Substitutions in a minibinder for a Paenibacillus BsuPI domain protein

The target was the intracellular proteinase inhibitor BsuPI domain-containing protein from Paenibacillus.

Target sequence: MVTTFLSTEQHKDYVTLQFGIHNVAGEDLVISYSSQPYDFIVTDEVGKEVYRWSLNKLFTAEVVERTLNNDEKMSYEERWSFQDHEDKQVPRGKYKIEVIFLIHLPELIEPQSPQYLSISSEVSTNIDK

Starting binder sequence: SERRYMLYIEEYVIEEYYDKNGRKYYVLLADAYLEDEDGNRYYVYYVEYIDENGYRFPYFYKR

Co-folded model of the target and the binder:
Amino acid sequence: MVTTFLSTEQHKDYVTLQFGIHNVAGEDLVISYSSQPYDFIVTDEVGKEVYRWSLNKLFTAEVVERTLNNDEKMSYEERWSFQDHEDKQVPRGKYKIEVIFLIHLPELIEPQSPQYLSISSEVSTNIDK
Amino acid sequence: SERRYMLYIEEYVIEEYYDKNGRKYYVLLADAYLEDEDGNRYYVYYVEYIDENGYRFPYFYKR
Repeated sequence: MVTTFLSTEQHKDYVTLQFGIHNVAGEDLVISYSSQPYDFIVTDEVGKEVYRWSLNKLFTAEVVERTLNNDEKMSYEERWSFQDHEDKQVPRGKYKIEVIFLIHLPELIEPQSPQYLSISSEVSTNIDK
Repeated sequence: SERRYMLYIEEYVIEEYYDKNGRKYYVLLADAYLEDEDGNRYYVYYVEYIDENGYRFPYFYKR
């Protein structure tokens, strides 16, 4: 079994996201991923996407295969500066941040559809300073 | 404890599927090889699931 984690730390001009996966299966797992092992998406209260981390990024044709040992965590850190895709401050309000993991886990791939682990957190903007 | 490779696709097909909920996804199936940092080549069958949002989940089998 693999679990997810996401914590947020809000600052004046940005929120820091710390997130990852944790192998709690009781055994080592072989996993694989591309040069983009995750994305995060920010939506407003009506579900409109205001920001997507990957939108203007380039990723290489690399593939990684590794063993994730039992109890091992794989973690990442990113920031969201309270801005939309055009670098404009988003309106004051509540936003949902969803992290998705683009990591192949043997248990999650099925012929009927691709599936991925995700985790969400809610933040409120502090833009009115 | 990780190995990094550069992926080179030789031949591929892309097939369109629908899941049990009617959502579209694609499967890329390819003959390919992985090249490590030392230039060693490992020939694989490469599979990539592409969901309705365009997210990709790479997977490979060594030949």

All structures and effects on binding here were computed, and none has been tested by experiment.

The first design made two substitutions in the starting binder, Y5->P and D19->E. Y5, in the first strand, formed a backbone hydrogen bond with target V63, while D19 had no consistent target contact. The predicted call was worse binding, and the starting binder remained the baseline. The complex could not be modeled reliably. Proline lacks a backbone NH and probably disrupted strand pairing, though neither substitution was tried alone.

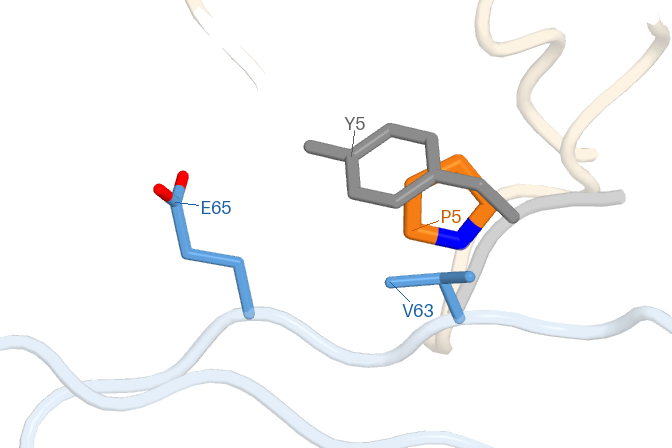
Binder Y5->P near target V63 and E65, with the old side chain gray, the new one orange and target residues blue. Throughout, dashed lines are the polar contacts of just the one model drawn; the description keeps to bonds found in a majority of the models.

Next came K62->S, in the binder's fourth strand, where the lysine only grazed target E65. The binder was predicted to bind about as before, so the baseline stood. Serine made no lasting contact, suggesting that the lysine had contributed little.

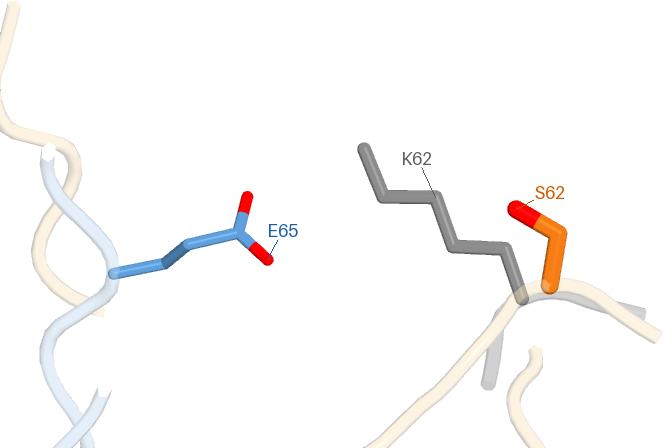
Binder K62->S beside target E65.

F60->W changed a fourth-strand residue that rested against target S32 and V63. It appeared strongly beneficial to predicted binding and became the baseline. Tryptophan kept those contacts and extended to target V64 and E65, while binder Y59 reached target I109. The larger ring probably buried more surface along the target strand with which the binder paired.

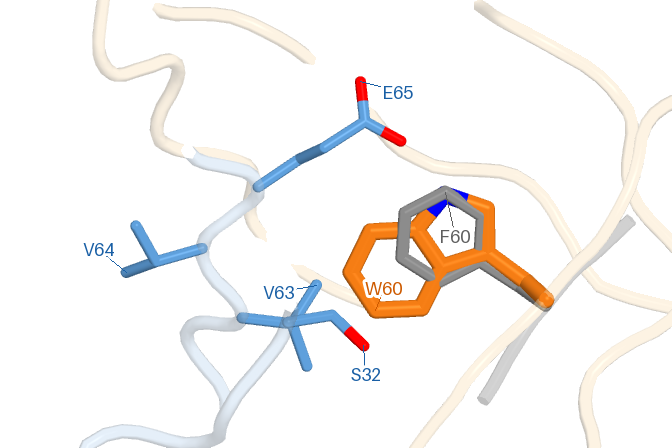
Binder F60->W with target S32, V63, V64 and E65.

M6->N and Y55->F came together. First-strand M6 lay against target A61 and E62, while fourth-strand Y55 hydrogen-bonded to target D39 and R52 and touched I100 and L102. Predicted binding dropped, and the pair was discarded. N6 hardly reached its neighbors. F55 still lay against target D39, R52 and I100, but had no hydroxyl for hydrogen bonding, and binder P58 lost its backbone bond to target S32. Either substitution could have contributed.

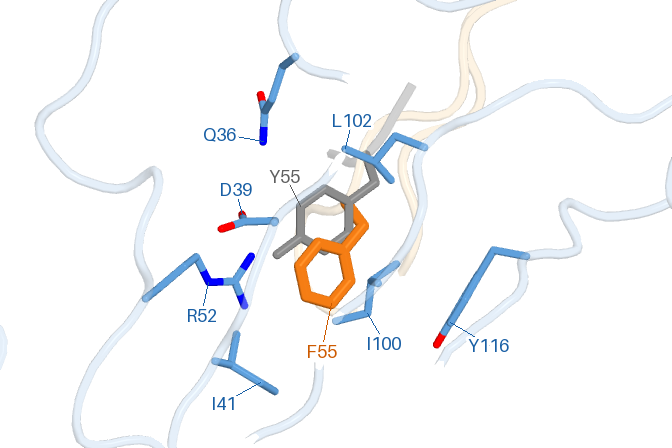
Binder Y55->F among target D39, I41, R52, I100 and L102.

The next design combined Y55->H with F57->L. Y55 bonded to target D39 and R52, and nearby F57 touched target L102, Q115 and Y116. The computed call was worse binding, leaving the baseline unchanged. The binder moved on the target, with H55 touching only R52 and L57 just brushing I100 and L102. Histidine was probably too short to replace tyrosine's hydrogen bonds, although the leucine's share could not be separated.

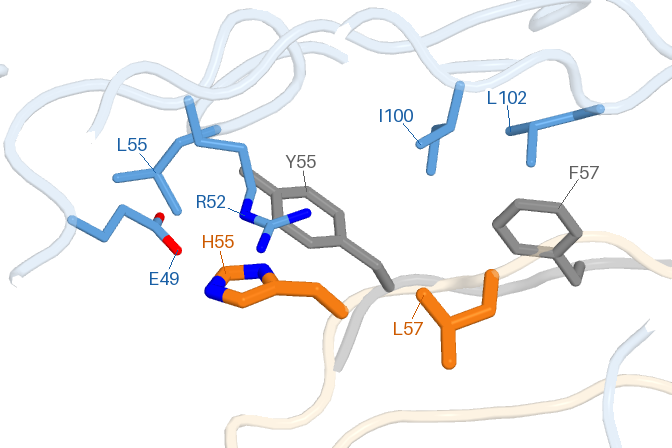
Binder Y55->H and F57->L near target R52, I100 and L102, with the old binder overlaid on the new pose.

S1->R was paired with Y59->K. Binder S1 made a backbone hydrogen bond with target T67, and fourth-strand Y59 touched target H104 and I109. The binder was expected to bind much as before, and neither change was kept. R1 formed a salt bridge with target E72 but approached the like-charged R66, perhaps offsetting the gain. K59 still lay against H104, so that contact did not seem to require a ring.

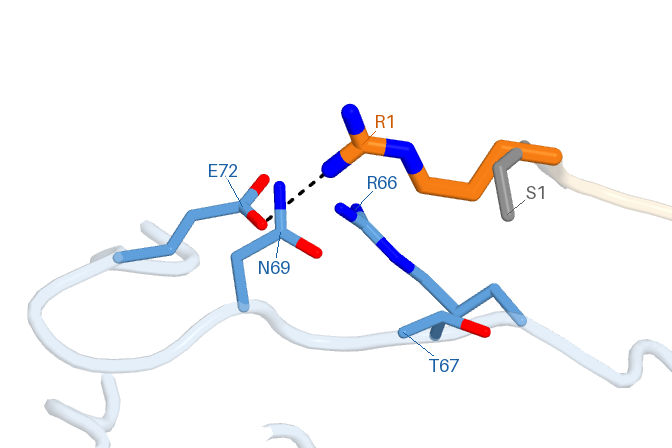
Binder S1->R near target R66, T67, N69 and E72.

Another design carried E2->D and F57->H. First-strand E2 lay against target V64 and R66, and F57 against target L102, Q115 and Y116. The pair appeared detrimental to predicted binding and was set aside. D2 formed a salt bridge with R66 but lost V64, and binder S1 lost its bond to target T67. H57 kept L102 and bonded to the Q115 backbone, but lost Y116. The new polar interactions may not have repaid the lost packing.

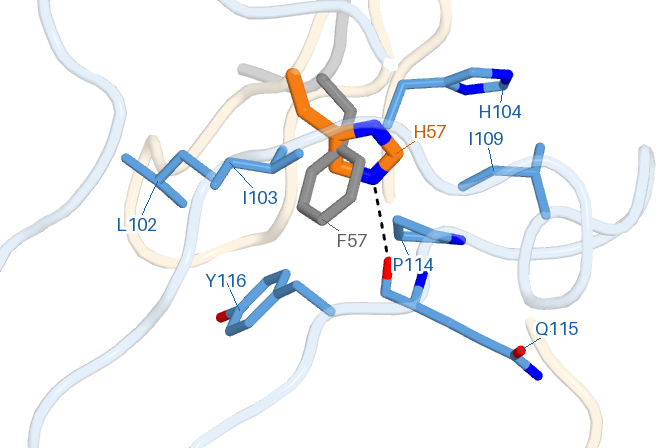
Binder F57->H with target L102, Q115 and Y116.

F57->H was then combined with Y5->F, changing both the ring beside target L102 and Y116 and the residue whose backbone paired with target V63. Modeled binding dropped sharply, and the baseline stayed. F5 preserved the backbone bond, but the binder settled differently and H57 touched only Y116. Both histidine designs had fared poorly, hinting that a polar ring suited this site badly, although neither isolated it.

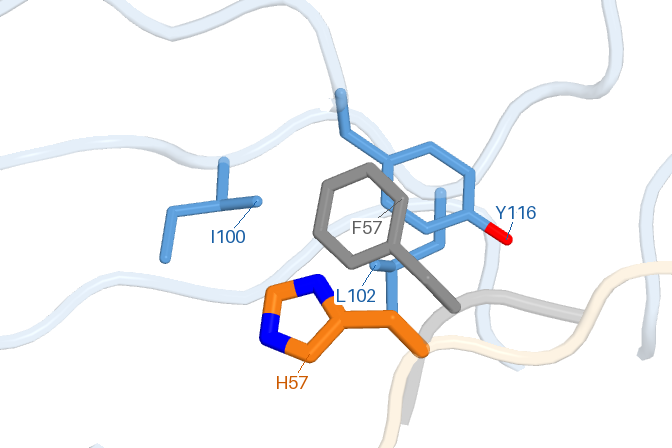
Binder F57->H near target I100, L102 and Y116, with the old binder overlaid on the new pose.

F57->Y, on its own, added a hydroxyl to the ring that touched target L102, Q115 and Y116. The predicted call was worse binding, and phenylalanine stayed. Y57 lay against I100, L102 and Y116 in a displaced binder, whose L7 no longer touched target V63. The site probably could not accommodate the extra length or polarity in the original arrangement.

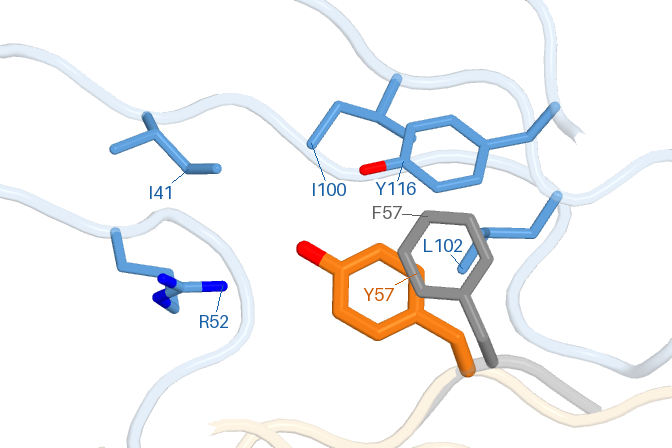
Binder F57->Y near target I100, L102 and Y116, with the old binder overlaid on the new pose.

R3->F changed a first-strand residue whose backbone hydrogen-bonded to that of target E65. The binder was predicted to bind about as readily as before, and the change was not retained. F3 made the same bond, which suggested that the backbone mattered more here than the side chain.

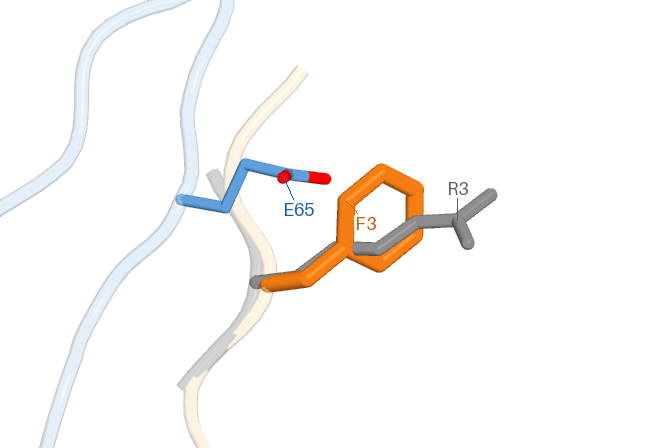
Binder R3->F beside target E65.

K20->A came with F57->L. K20 sat in a binder loop without a persistent target contact, while F57 touched target L102, Q115 and Y116. The pair appeared beneficial to predicted binding, and both entered the baseline. A20 also stayed clear of the target, whereas L57 nestled against L102, I103, P114 and Y116. A branched nonpolar side chain may have fitted this largely hydrophobic patch better than a flat ring, though an indirect effect of A20 remained possible. The earlier leucine design had lacked binder Y55, which may explain its different result.

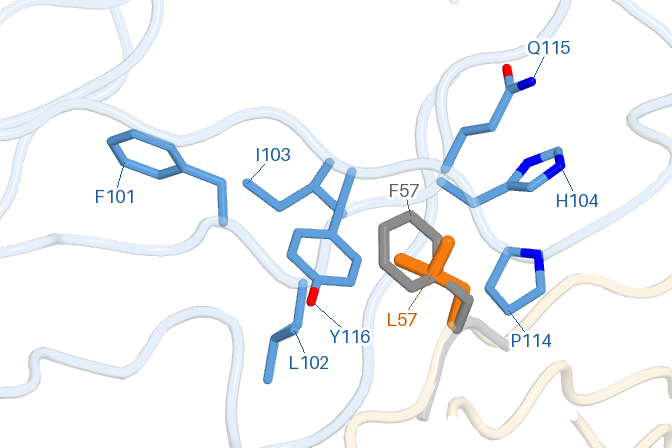
Binder F57->L among target L102, I103, P114 and Y116.

R4->Q replaced a first-strand arginine that formed a salt bridge with target E62 and touched V64. Computed binding stayed about level, so arginine remained. Glutamine touched both residues and hydrogen-bonded to E62, apparently making the charge dispensable.

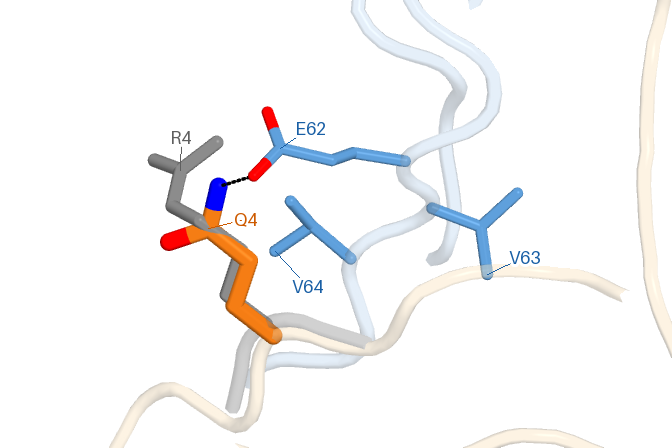
Binder R4->Q with target E62, V63 and V64.

Y55->F was then tried alone, removing the hydroxyl from the binder residue that bonded to target D39 and R52. The predicted call was much worse binding, and tyrosine was retained. F55 touched only R52, the binder changed position, and its Y25 lost contact with target Q112. This isolated the hydroxyl, whose hydrogen bonds probably anchored the binder. Their absence could also account for both earlier losses involving position 55.

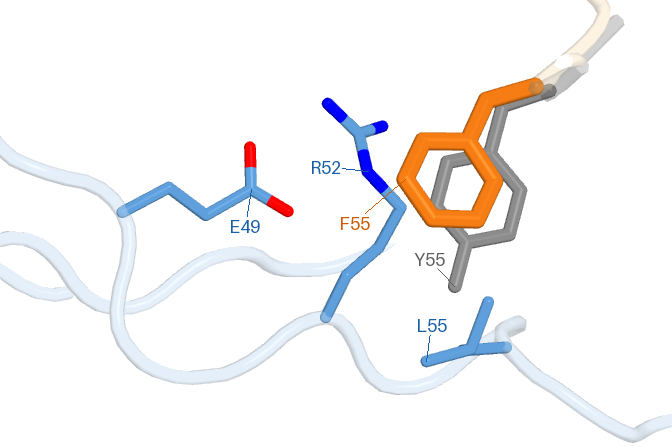
Binder Y55->F near target E49, R52 and L55, with the old binder overlaid on the new pose.

The next design joined E2->N and Y59->W. Binder E2 touched target V64 and R66, and Y59 touched target H104. The binder was predicted to bind far less readily, and both changes were dropped. N2 kept its neighbors, but W59 left H104 for target S32, Y33, S34 and V63 as the binder rearranged, and binder Y25 lost target Q112. Tryptophan may have been too bulky for the original site, although the lost charge at position 2 could also have mattered.

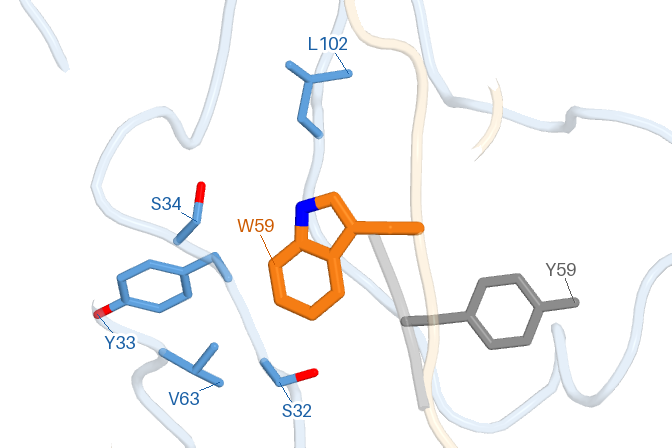
Binder Y59->W near target S32, Y33, S34 and V63, with the old binder overlaid on the new pose.

Y25->F accompanied L57->S. Second-strand Y25 hydrogen-bonded to the backbone of target Q112 and lay along Q112, S113 and P114, while L57 touched target L102, I103, P114 and Y116. The pair appeared strongly detrimental to predicted binding and was discarded. F25 kept its packing but lost the hydrogen bond, and S57 scarcely reached Y116. Small, polar serine probably left the hydrophobic patch unfilled, though the missing hydroxyl at position 25 may have added to the loss.

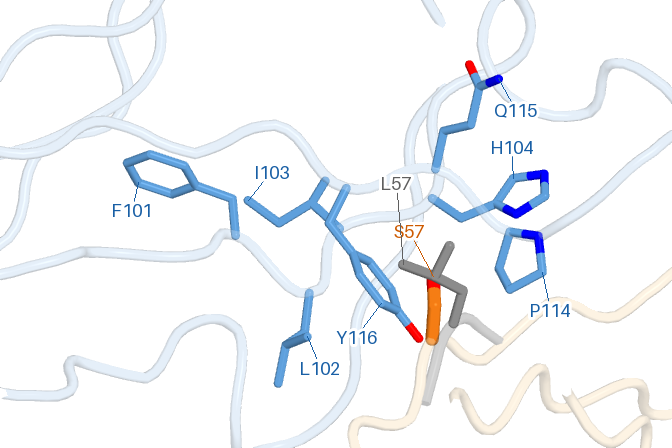
Binder L57->S among target L102, I103, P114 and Y116.

P58->V changed a fourth-strand residue that made a backbone hydrogen bond to target S32 and touched Y33 and S34. Predicted binding rose, and valine joined the baseline. V58 kept all those contacts, and binder R56 gained a hydrogen bond to target S34. Valine favors strand geometry whereas proline constrains it, so the strand may have settled more comfortably against the target.

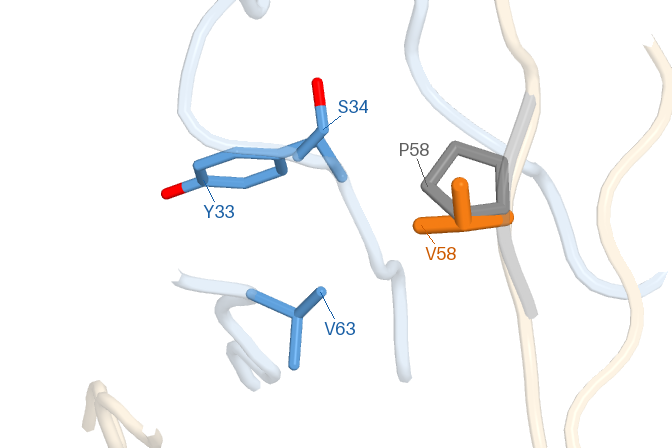
Binder P58->V with target Y33, S34 and V63.

S1->R returned alongside W60->Y. Binder S1 paired with the backbone of target T67, and W60 covered target S32, V63, V64 and E65. The computed call was worse binding, so the baseline held. R1 hydrogen-bonded to target N69 instead. Y60 touched V63 and bonded to E65 but lost S32 and V64. Since S1->R had appeared in a neutral design and phenylalanine had also trailed tryptophan, the smaller ring was the likelier cause.

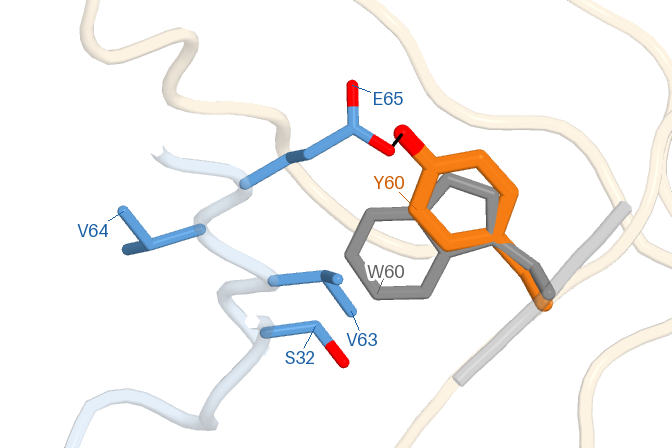
Binder W60->Y with target S32, V63, V64 and E65.

Y49->K replaced a third-strand ring that rested on target P111 and P114. The binder was expected to bind about as before, and tyrosine stayed. K49 touched Q112 and P114 and hydrogen-bonded to the Q112 backbone, while binder Y25 lost its own bond there. One interaction seemingly replaced the other.

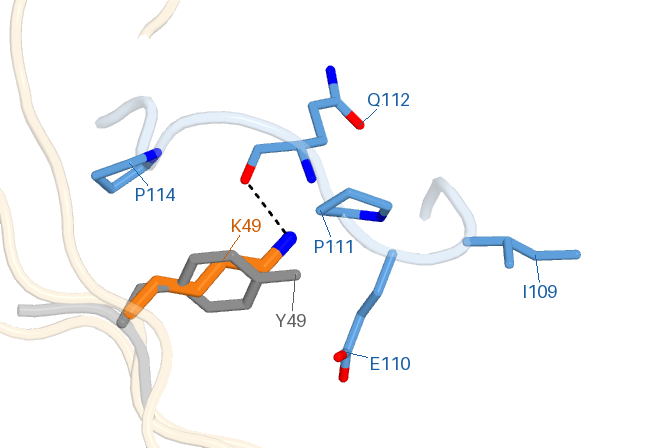
Binder Y49->K near target P111, Q112 and P114.

The best design carried K20->A, F57->L, P58->V and F60->W. It had a confidently modeled interface and was predicted to bind far better than the starting binder.

Final binder sequence: SERRYMLYIEEYVIEEYYDANGRKYYVLLADAYLEDEDGNRYYVYYVEYIDENGYRLVYWYKR

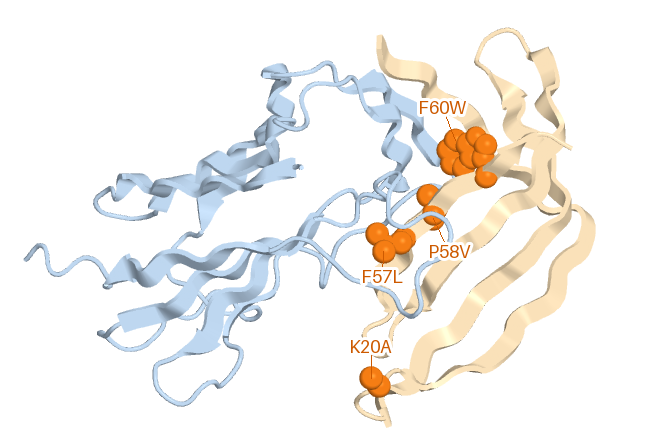
The whole final complex, with the target pale blue, the binder pale orange and side chains that differ from the start as orange spheres.

For this target, the predictions favored a first strand whose positions 1, 3, 5 and 7 paired through their backbones with target T67, E65, V63 and A61. Proline at position 5 appears best avoided, whereas side chains were more flexible at binder positions 3 and 4. Binder positions 49 and 62 also tolerated the changes tried.

The clearest preferences lay in the binder's fourth strand. The predictions favored tyrosine at 55 for hydrogen bonds to target D39 and R52, and a nonpolar residue such as leucine at 57 against target L102, I103, P114 and Y116. They also favored strand-forming valine at 58 beside target Y33 and S34, and tryptophan's broad ring at 60 over target S32 and V63 to E65. Binder Y25 held the target loop from Q112 to P114, though its contribution was never isolated. The models argued against losing the hydroxyl at 55, adding polarity at 57 or shrinking the ring at 60 and, less certainly, against shortening M6 or enlarging Y59.